Side-chain replacements in a nanobody against a helix-turn-helix protein

The target was a helix-turn-helix DNA binding domain protein from Caudoviricetes: MTKKAKSIQAERDTSTSKLQQKTLRNAYRHGMTWDDDEVSLLVNGIQKDQTTFEMAMALGRSYYSVQGARAHVRFAMDHINVIRKAAK

The starting nanobody, numbered sequentially along its chain, was: QVQLQESGGGLVQTGGSLRLSCKASGRTFGITQTAWSRQAPGKQREFVASIFKKSGITYYSGSVKGRFTVSRDNAKETVYLQMNDLKPEDSAVYYCAAVVRYGGYSDDDSDLYWGRGTQVTVSS

Predicted starting complex, target first:
């Protein structure tokens, strides 16, 4: 097992691309539905200045998956009053 | 510049218990969280559990929730994984990983360190 197809396409080595690759080694399952405990962890992490990478490692999810989820949570928090009113 | 060393693995019967340790040494003040993962032969690595150093918040994969407990002893710079009600499917090499951030607030300041792993074998 020595075949390491080193994809050196060097996609310009962006820091987020490297963070994604690091978290893929530990990703539990891509595409899994987010449960309430995970959402609570995201909310707490945003409030405690935890980084996306820290949360990805803590949840066993990829960096990009957590980055997207954080954006959705932040959007909801920023618009909670409008959302509550519209839902009536 | 953080070294992690797992210990506590071994052979145990179905239904038994083990406690794994992940001792950190070096410049440990930058550790922000520790995660446990495991890998069985022929399978993909699987997240098991995690704990944030400062807040103590924990998270568990569904396959171990209710049976495993992660905890931290700050004085010893050691994270534990208490594994109860062990099953043959829990057999794997268990790894700990630490996320380290020195003073920054961005992901670019984060480093990741892995231990060498410790073998857990659960017999029927």
């Amino acid at each position: 097992m020595t075949k390491k197809a080193k994809s050196i396409q060097a996609e310009r080595d962006t820091s987020t691309s490297k963070l994604q690759q690091k978290t893929l080694r530990n990703a539990y399952r891509h595409g899994m539905t987010w449960d309430d405990d995970e959402v609570s962890l995201l909310v707490n992490g945003i409030q405690k200045d935890q980084t996306t990478f820290e949360m990805a490692m803590a949840l066993g999810r990829s960096y990009y998956s957590v980055q997207g989820a954080r954006a959705h949570v932040r959007f909801a928090m920023d618009h909670i009053n409008v959302i509550r009113k519209a839902a009536k | 510049q953080v070294q992690l060393q797992e210990s506590g693995g071994g052979l145990v019967q179905t239904g038994g218990s083990l406690r794994l340790s992940c001792k950190a040494s070096g410049r440990t003040f930058g550790i922000t969280q520790t995660a446990w993962s495991r890998q069985a032969p022929g399978k993909q690595r699987e997240f098991v559990a995690s704990i944030f150093k400062k807040s103590g918040i924990t998270y568990y994969s569904g396959s171990v929730k209710g049976r495993f407990t992660v905890s931290r002893d700050n004085a010893k710079e050691t994270v534990y994984l208490q594994m109860n009600d062990l099953k043959p499917e829990d057999s794997a090499v268990y790894y700990c990983a630490a996320v380290v951030r020195y003073g920054g607030y961005s992901d670019d300041d984060s480093d990741l360190y892995w231990g060498r792993g410790t073998q857990v074998t659960v017999s029927s």

Every structure and change in binding described here was predicted, and none was measured.

1. D107F and L112M in the binder likely made it bind far more poorly than the starting design. In CDR3, Asp107 had hydrogen-bonded to the target's Thr51, Tyr63 and nearby backbone, while Leu112 lay against its Lys22, Phe53 and Met57. Phenylalanine cannot make those bonds, but the variant could not be placed reliably, leaving the cause open.

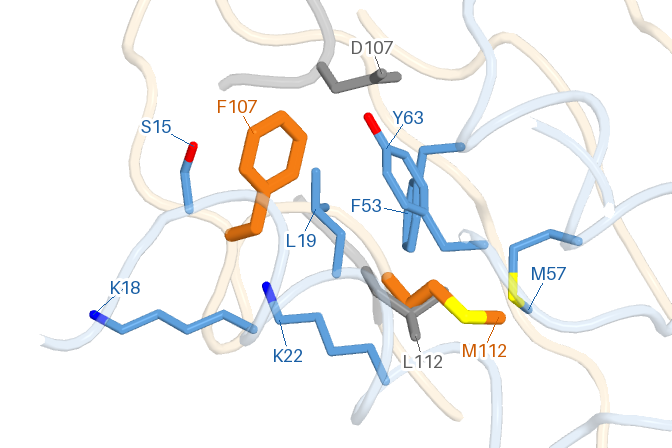
D107F and L112M laid onto the earlier pose near target Leu19, Lys22, Phe53, Met57 and Tyr63, with old side chains gray, new ones orange and target residues blue. The close-ups each come from a single predicted structure, whose polar contacts are dashed; the text follows the consensus of the predictions, so the two can differ.

2. For I57L and S106H, predicted affinity was about unchanged, and the starting design stayed. Leu57 in CDR2 kept isoleucine's contact with the target's Asn44 but lost Leu41. His106 in CDR3 only grazed target Thr51, as serine had. The binder's Tyr59 gained contacts with Asp35 and Asp37, perhaps compensating.

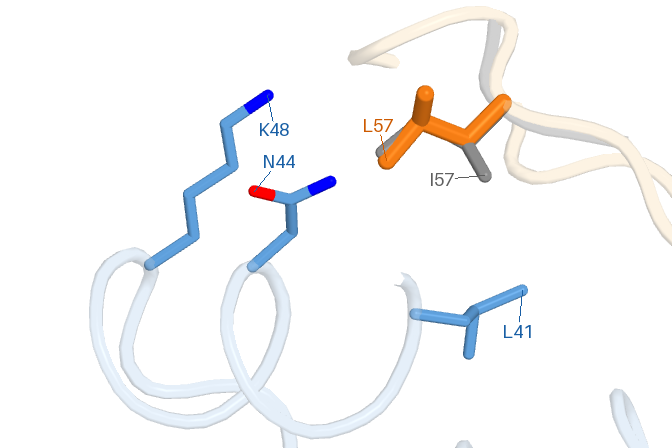
I57L near target Leu41, Asn44 and Lys48.

3. What F52L, V99L, D107E and L112Y produced was much weaker predicted binding, with no dependable placement. Phe52 in CDR2 had covered the target's Leu41, Gln50, Glu54, Met55 and Ala58, and Val99 in CDR3 had met its Phe53 and Met57. Shrinking the first while enlarging the other three side chains may have spoiled the fit.

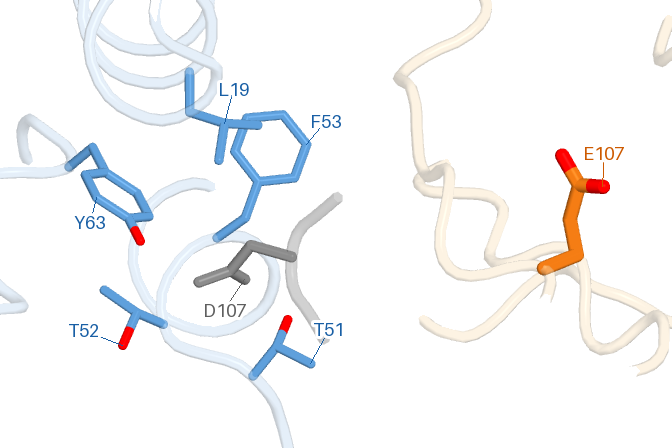
D107E laid onto the earlier pose near target Thr51, Thr52, Phe53 and Tyr63.

4. S50D, S55H, R101Q and Y105H likely gave a far poorer binder, whose position was uncertain. Ser50 in CDR2 had hydrogen-bonded to the backbone of target Ala58, where a carboxylate would probably be unwelcome. Glutamine also gave up the salt bridge from CDR3's Arg101 to target Glu54. Ser55 had rested on target Lys48, and Tyr105 had contributed little contact.

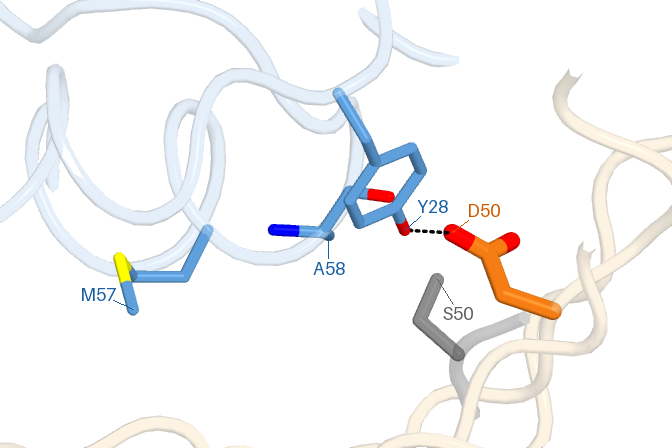
S50D near target Tyr28, Met57 and Ala58.

5. With Q33E, F52W, I57D and Y102S, predicted affinity fell sharply and no clear binding arrangement emerged. Gln33 in CDR1 had bonded to the backbone of target Glu54, and Ile57 had lain against target Leu41. The new acids plausibly suited neither neighbor, although the larger ring at 52 could not be judged separately. Tyr102 had made no lasting contact.

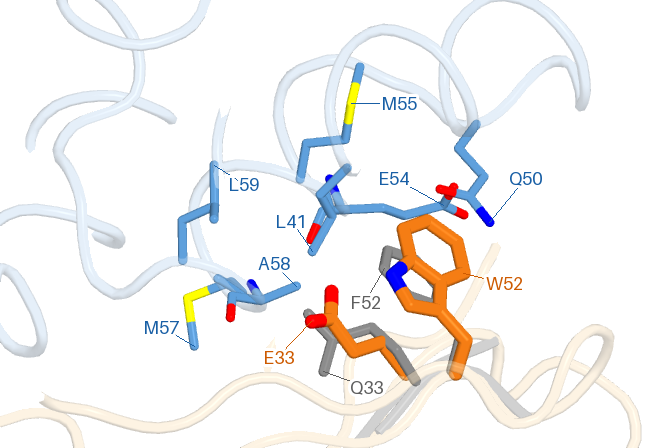
F52W and Q33E laid onto the earlier pose near target Leu41, Glu54, Met57 and Ala58.

6. S50A and F52Y produced much weaker binding in the model, which could not settle on a complex. One removed the hydroxyl bonded to the backbone of target Ala58. The other added a hydroxyl to the ring beside target Leu41 and Met55. Either could have disturbed this close CDR2 fit.

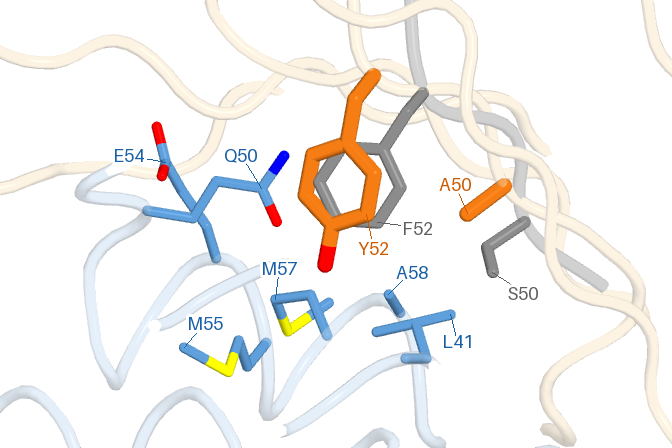
F52Y and S50A near target Leu41, Glu54, Met55 and Ala58.

7. T32R, F52W, Y59I and S110G likely made a far poorer binder, again without a trustworthy placement. Thr32 in CDR1 had hydrogen-bonded to target Glu54, Tyr59 in CDR2 had lain across Glu38 and Leu59, and Ser110 in CDR3 had touched Phe53. With all these and the ring at 52 altered together, no single cause stood out.

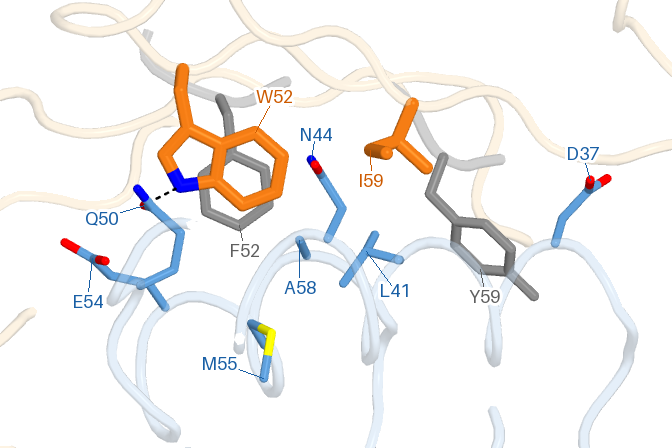
F52W and Y59I near target Asp37, Leu41, Glu54 and Ala58.

8. For T32V, S50N, V99I and D108N, predicted affinity dropped steeply and the complex was poorly defined. Valine resembles threonine in shape but could not keep its hydrogen bond to target Glu54. Larger side chains may also have crowded the target's Ala58 and Met57 from positions 50 and 99. Asp108 in CDR3 had bonded to target Ser15.

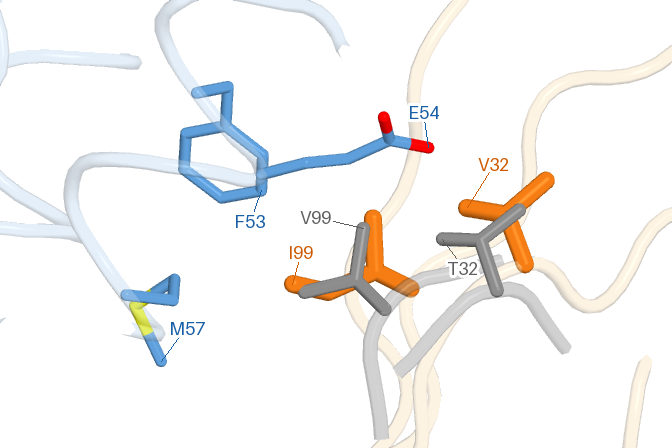
V99I and T32V near target Phe53, Glu54 and Met57.

9. What Q33L and A97Y produced was tighter predicted binding, and this variant became the best design so far. Leu33 gave up glutamine's bond to the backbone of target Glu54 but covered Ala58 as well as Met57. In CDR3, Ala97 had scarcely reached target Met57. Tyr97 lay against both Met57 and Asn26, hydrogen-bonding to Asn26 and the Met57 backbone. Together they seemed to cover a nonpolar helical patch while satisfying its polar edge.

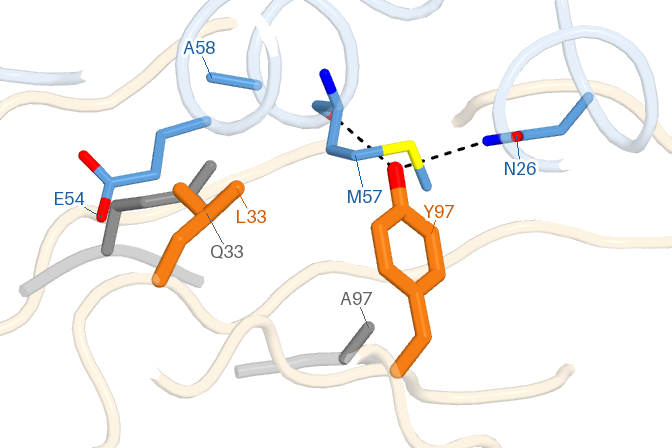
Q33L and A97Y near target Asn26, Glu54, Met57 and Ala58.

10. S110Q and D111T left the binder likely on par with the best design so far, and were not kept. Gln110 retained serine's contact with target Phe53 and added a hydrogen bond to Thr51. However, the binder's Asp107 lost its bonds to the backbone of Thr52 and Phe53, possibly cancelling the gain. Neither residue at 111 engaged the target steadily.

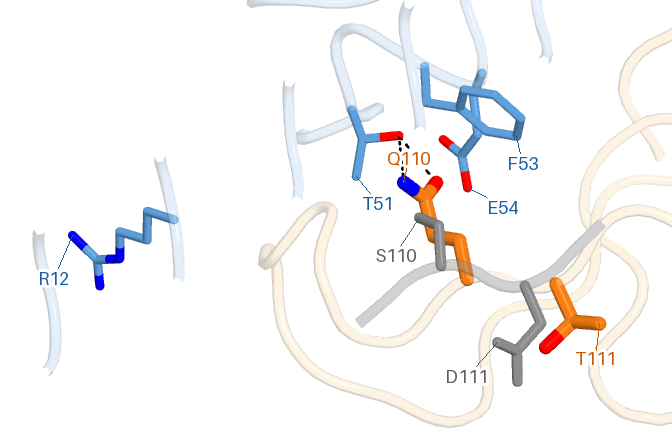
S110Q and D111T near target Thr51, Phe53 and Glu54.

11. With L33Q, I57S, Y97A and Y105S, predicted affinity declined greatly. Gln33 bonded to the target's backbone again, but Ala97 lost tyrosine's hold on Asn26 and Met57. The serines gave up contacts with target Asn44 and Asp49. A new salt bridge from the binder's Asp111 to Lys22 did not make up the difference. The result fitted the value of the Leu33 and Tyr97 pair without isolating it.

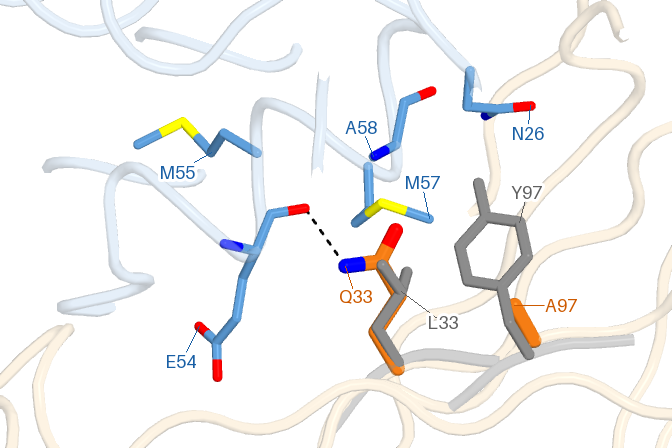
L33Q and Y97A near target Asn26, Glu54, Met57 and Ala58.

12. D107T and D108H produced essentially unaltered predicted binding and were not kept. Thr107 merely rested against target Thr51, abandoning aspartate's hydrogen bonds, and neither residue at 108 made steady contact. The binder's Arg101 gained a bond to the backbone of target Asp49. The Asp107 network was apparently dispensable here, so its loss alone was a doubtful explanation for the first variant.

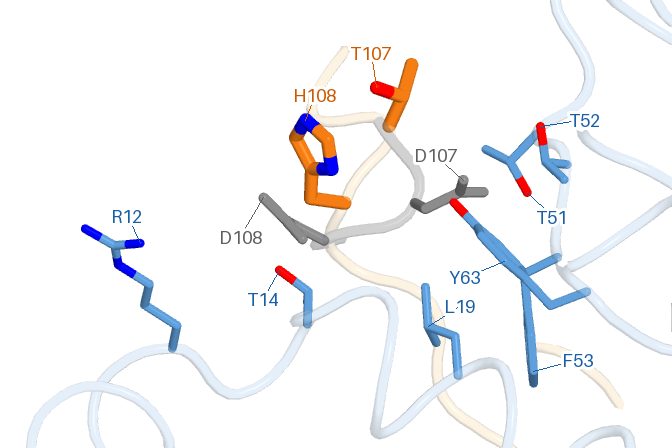
D107T and D108H near target Leu19, Thr51, Phe53 and Tyr63.

13. L33F and S50D likely gave a far poorer binder, with no reliable placement. Leu33 and Ser50 had both touched target Ala58, and Leu33 also met Met57. A bulky ring and a charge arriving together may have been more than that surface could accommodate.

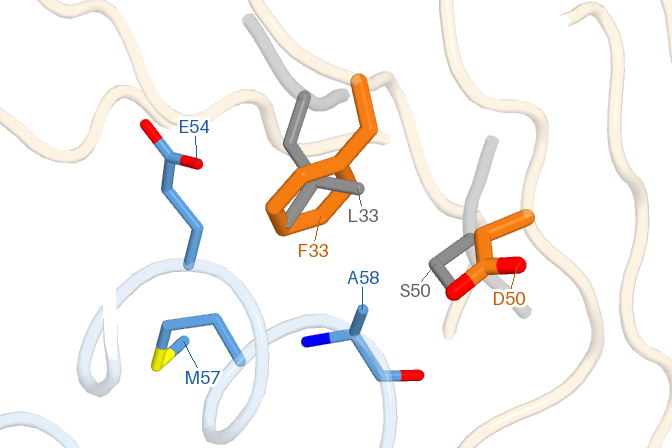
L33F and S50D near target Glu54, Met57 and Ala58.

14. For F52W, S55D, I57V and S110D, predicted affinity improved, making this the best design so far. Trp52 kept the target's Gln50 and Ala58 and exchanged Leu41 for Glu54. Asp55 turned a glancing CDR2 contact into a salt bridge with target Lys48. Val57 lost target Asn44 and Asp110 left Phe53, while the binder's Asp111 paired with Lys22. The new charge pairs plausibly helped, though no replacement was isolated. Tryptophan, present in two earlier unfavorable variants, was evidently acceptable in this company.

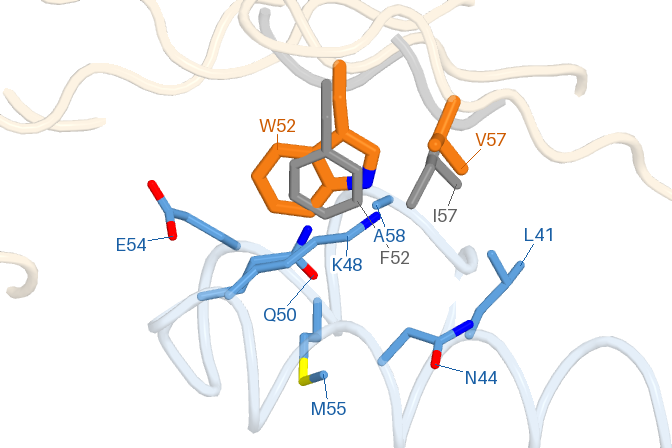
F52W and I57V near target Leu41, Lys48, Gln50, Glu54 and Ala58.

15. What S50G, Y97V, S106F and D107A produced was much weaker predicted binding and an uncertain complex. Positions 106 and 107 had by now only brushed the target. The likelier causes were the lost hydrogen bonds from Ser50 to the target's Ala58 and from Tyr97 to its Asn26 and Met57, which neither new side chain could supply.

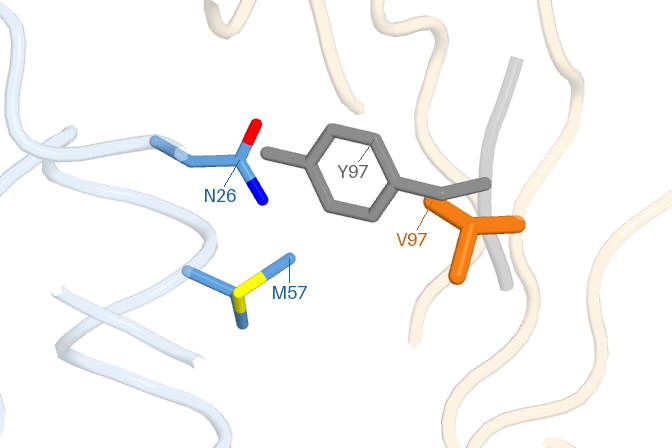
Y97V near target Asn26 and Met57.

16. V57S, Y97A, Y105S and D109N likely made a poorer binder than the best design so far. Positions 57, 105 and 109 had little contact before or after. Ala97 again lost target Asn26 and hardly reached Met57, which pointed to the tyrosine, although the salt bridge from the binder's Asp111 to Lys22 also disappeared.

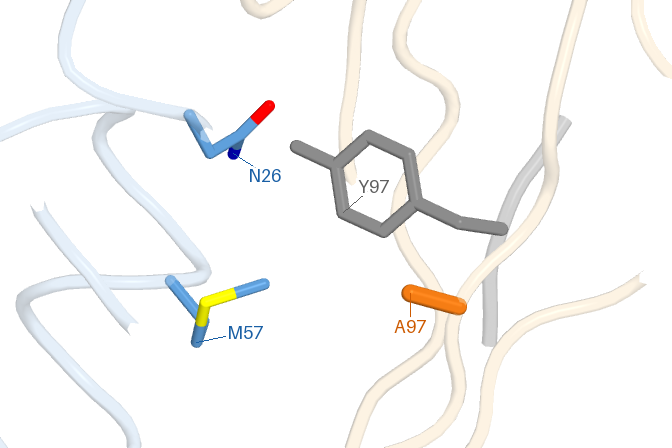
Y97A near target Asn26 and Met57.

17. With L33D and D109N, predicted affinity fell sharply and the binder could not be positioned with confidence. Asp109 had only skimmed target Lys22, and the previous variant had kept a defined complex with asparagine there. Suspicion therefore fell on Asp33, which would bring a charge to the target's nonpolar Met57 and Ala58, close to acidic Glu54.

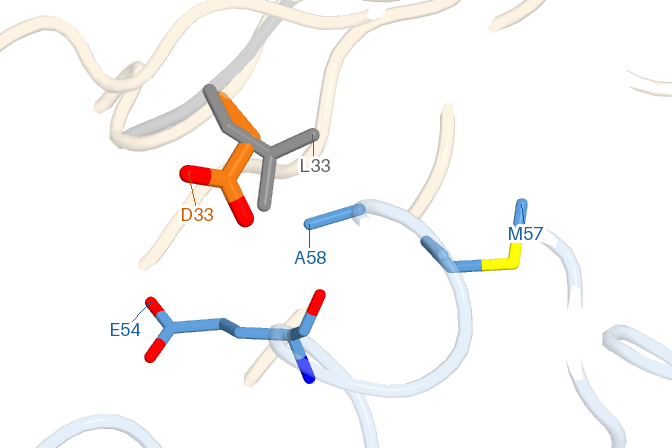
L33D laid onto the earlier pose near target Glu54, Met57 and Ala58.

18. D55P, Y59F, V99M and D107R produced weaker predicted binding. Pro55 lost the salt bridge to target Lys48. Phe59 kept the target's Glu38, Leu41 and Leu59 but lacked tyrosine's hydroxyl for Arg29. Met99 added contact with target Glu54, and Arg107 remained marginal. The binder's Asp111 also let go of Lys22, so lost polar pairings probably outweighed the added contact.

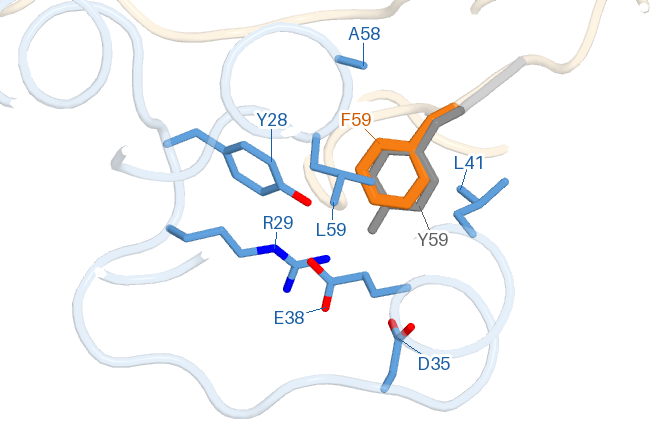
Y59F near target Arg29, Glu38, Leu41 and Leu59.

The best design overall was variant 14, carrying Q33L, F52W, S55D, I57V, A97Y and S110D. It was predicted to bind far better than the start, with moderate confidence in its interface.

Its sequence was: QVQLQESGGGLVQTGGSLRLSCKASGRTFGITLTAWSRQAPGKQREFVASIWKKDGVTYYSGSVKGRFTVSRDNAKETVYLQMNDLKPEDSAVYYCYAVVRYGGYSDDDDDLYWGRGTQVTVSS

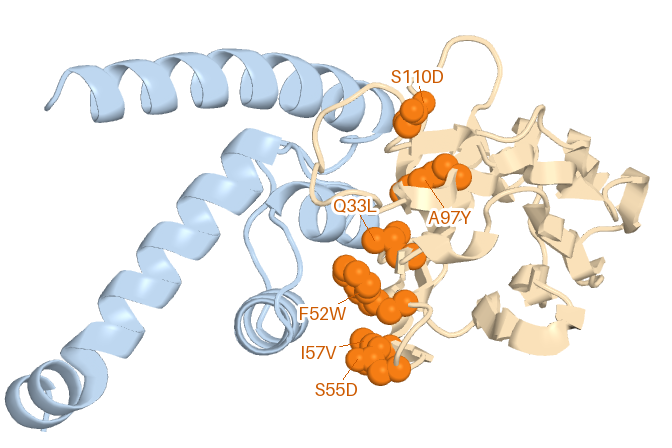
The final complex, with the target pale blue, the binder pale orange and side chains differing from the start as orange spheres.

The predictions favored close coverage of the target's helical surface from Phe53 to Leu59. On the binder, that meant leucine at 33 against Met57 and Ala58, aliphatic Val99 and Leu112 against Phe53 and Met57, and an aromatic ring at 52 over Ala58. Framework Phe47 extended the coverage to Leu59 and Gly60. Tyrosine suited 97 and 59, where it offered both a ring and hydrogen bonds, reaching target Asn26 and Arg29 respectively. Small hydroxyl side chains at 32 and 50 bonded to target Glu54 and the Ala58 backbone.

Around this core, the predictions favored complementary charges: binder Asp55 with target Lys48, Asp111 with Lys22, Lys65 with Asp37, and Arg101 with Asp49 and Glu54. Binder positions 57, 106 to 108, 110 and 111 tolerated some variation. The changes to avoid appeared to be an acid at 33, a small side chain at 97 and the replacements tried at Ser50, though each was only ever seen alongside other changes.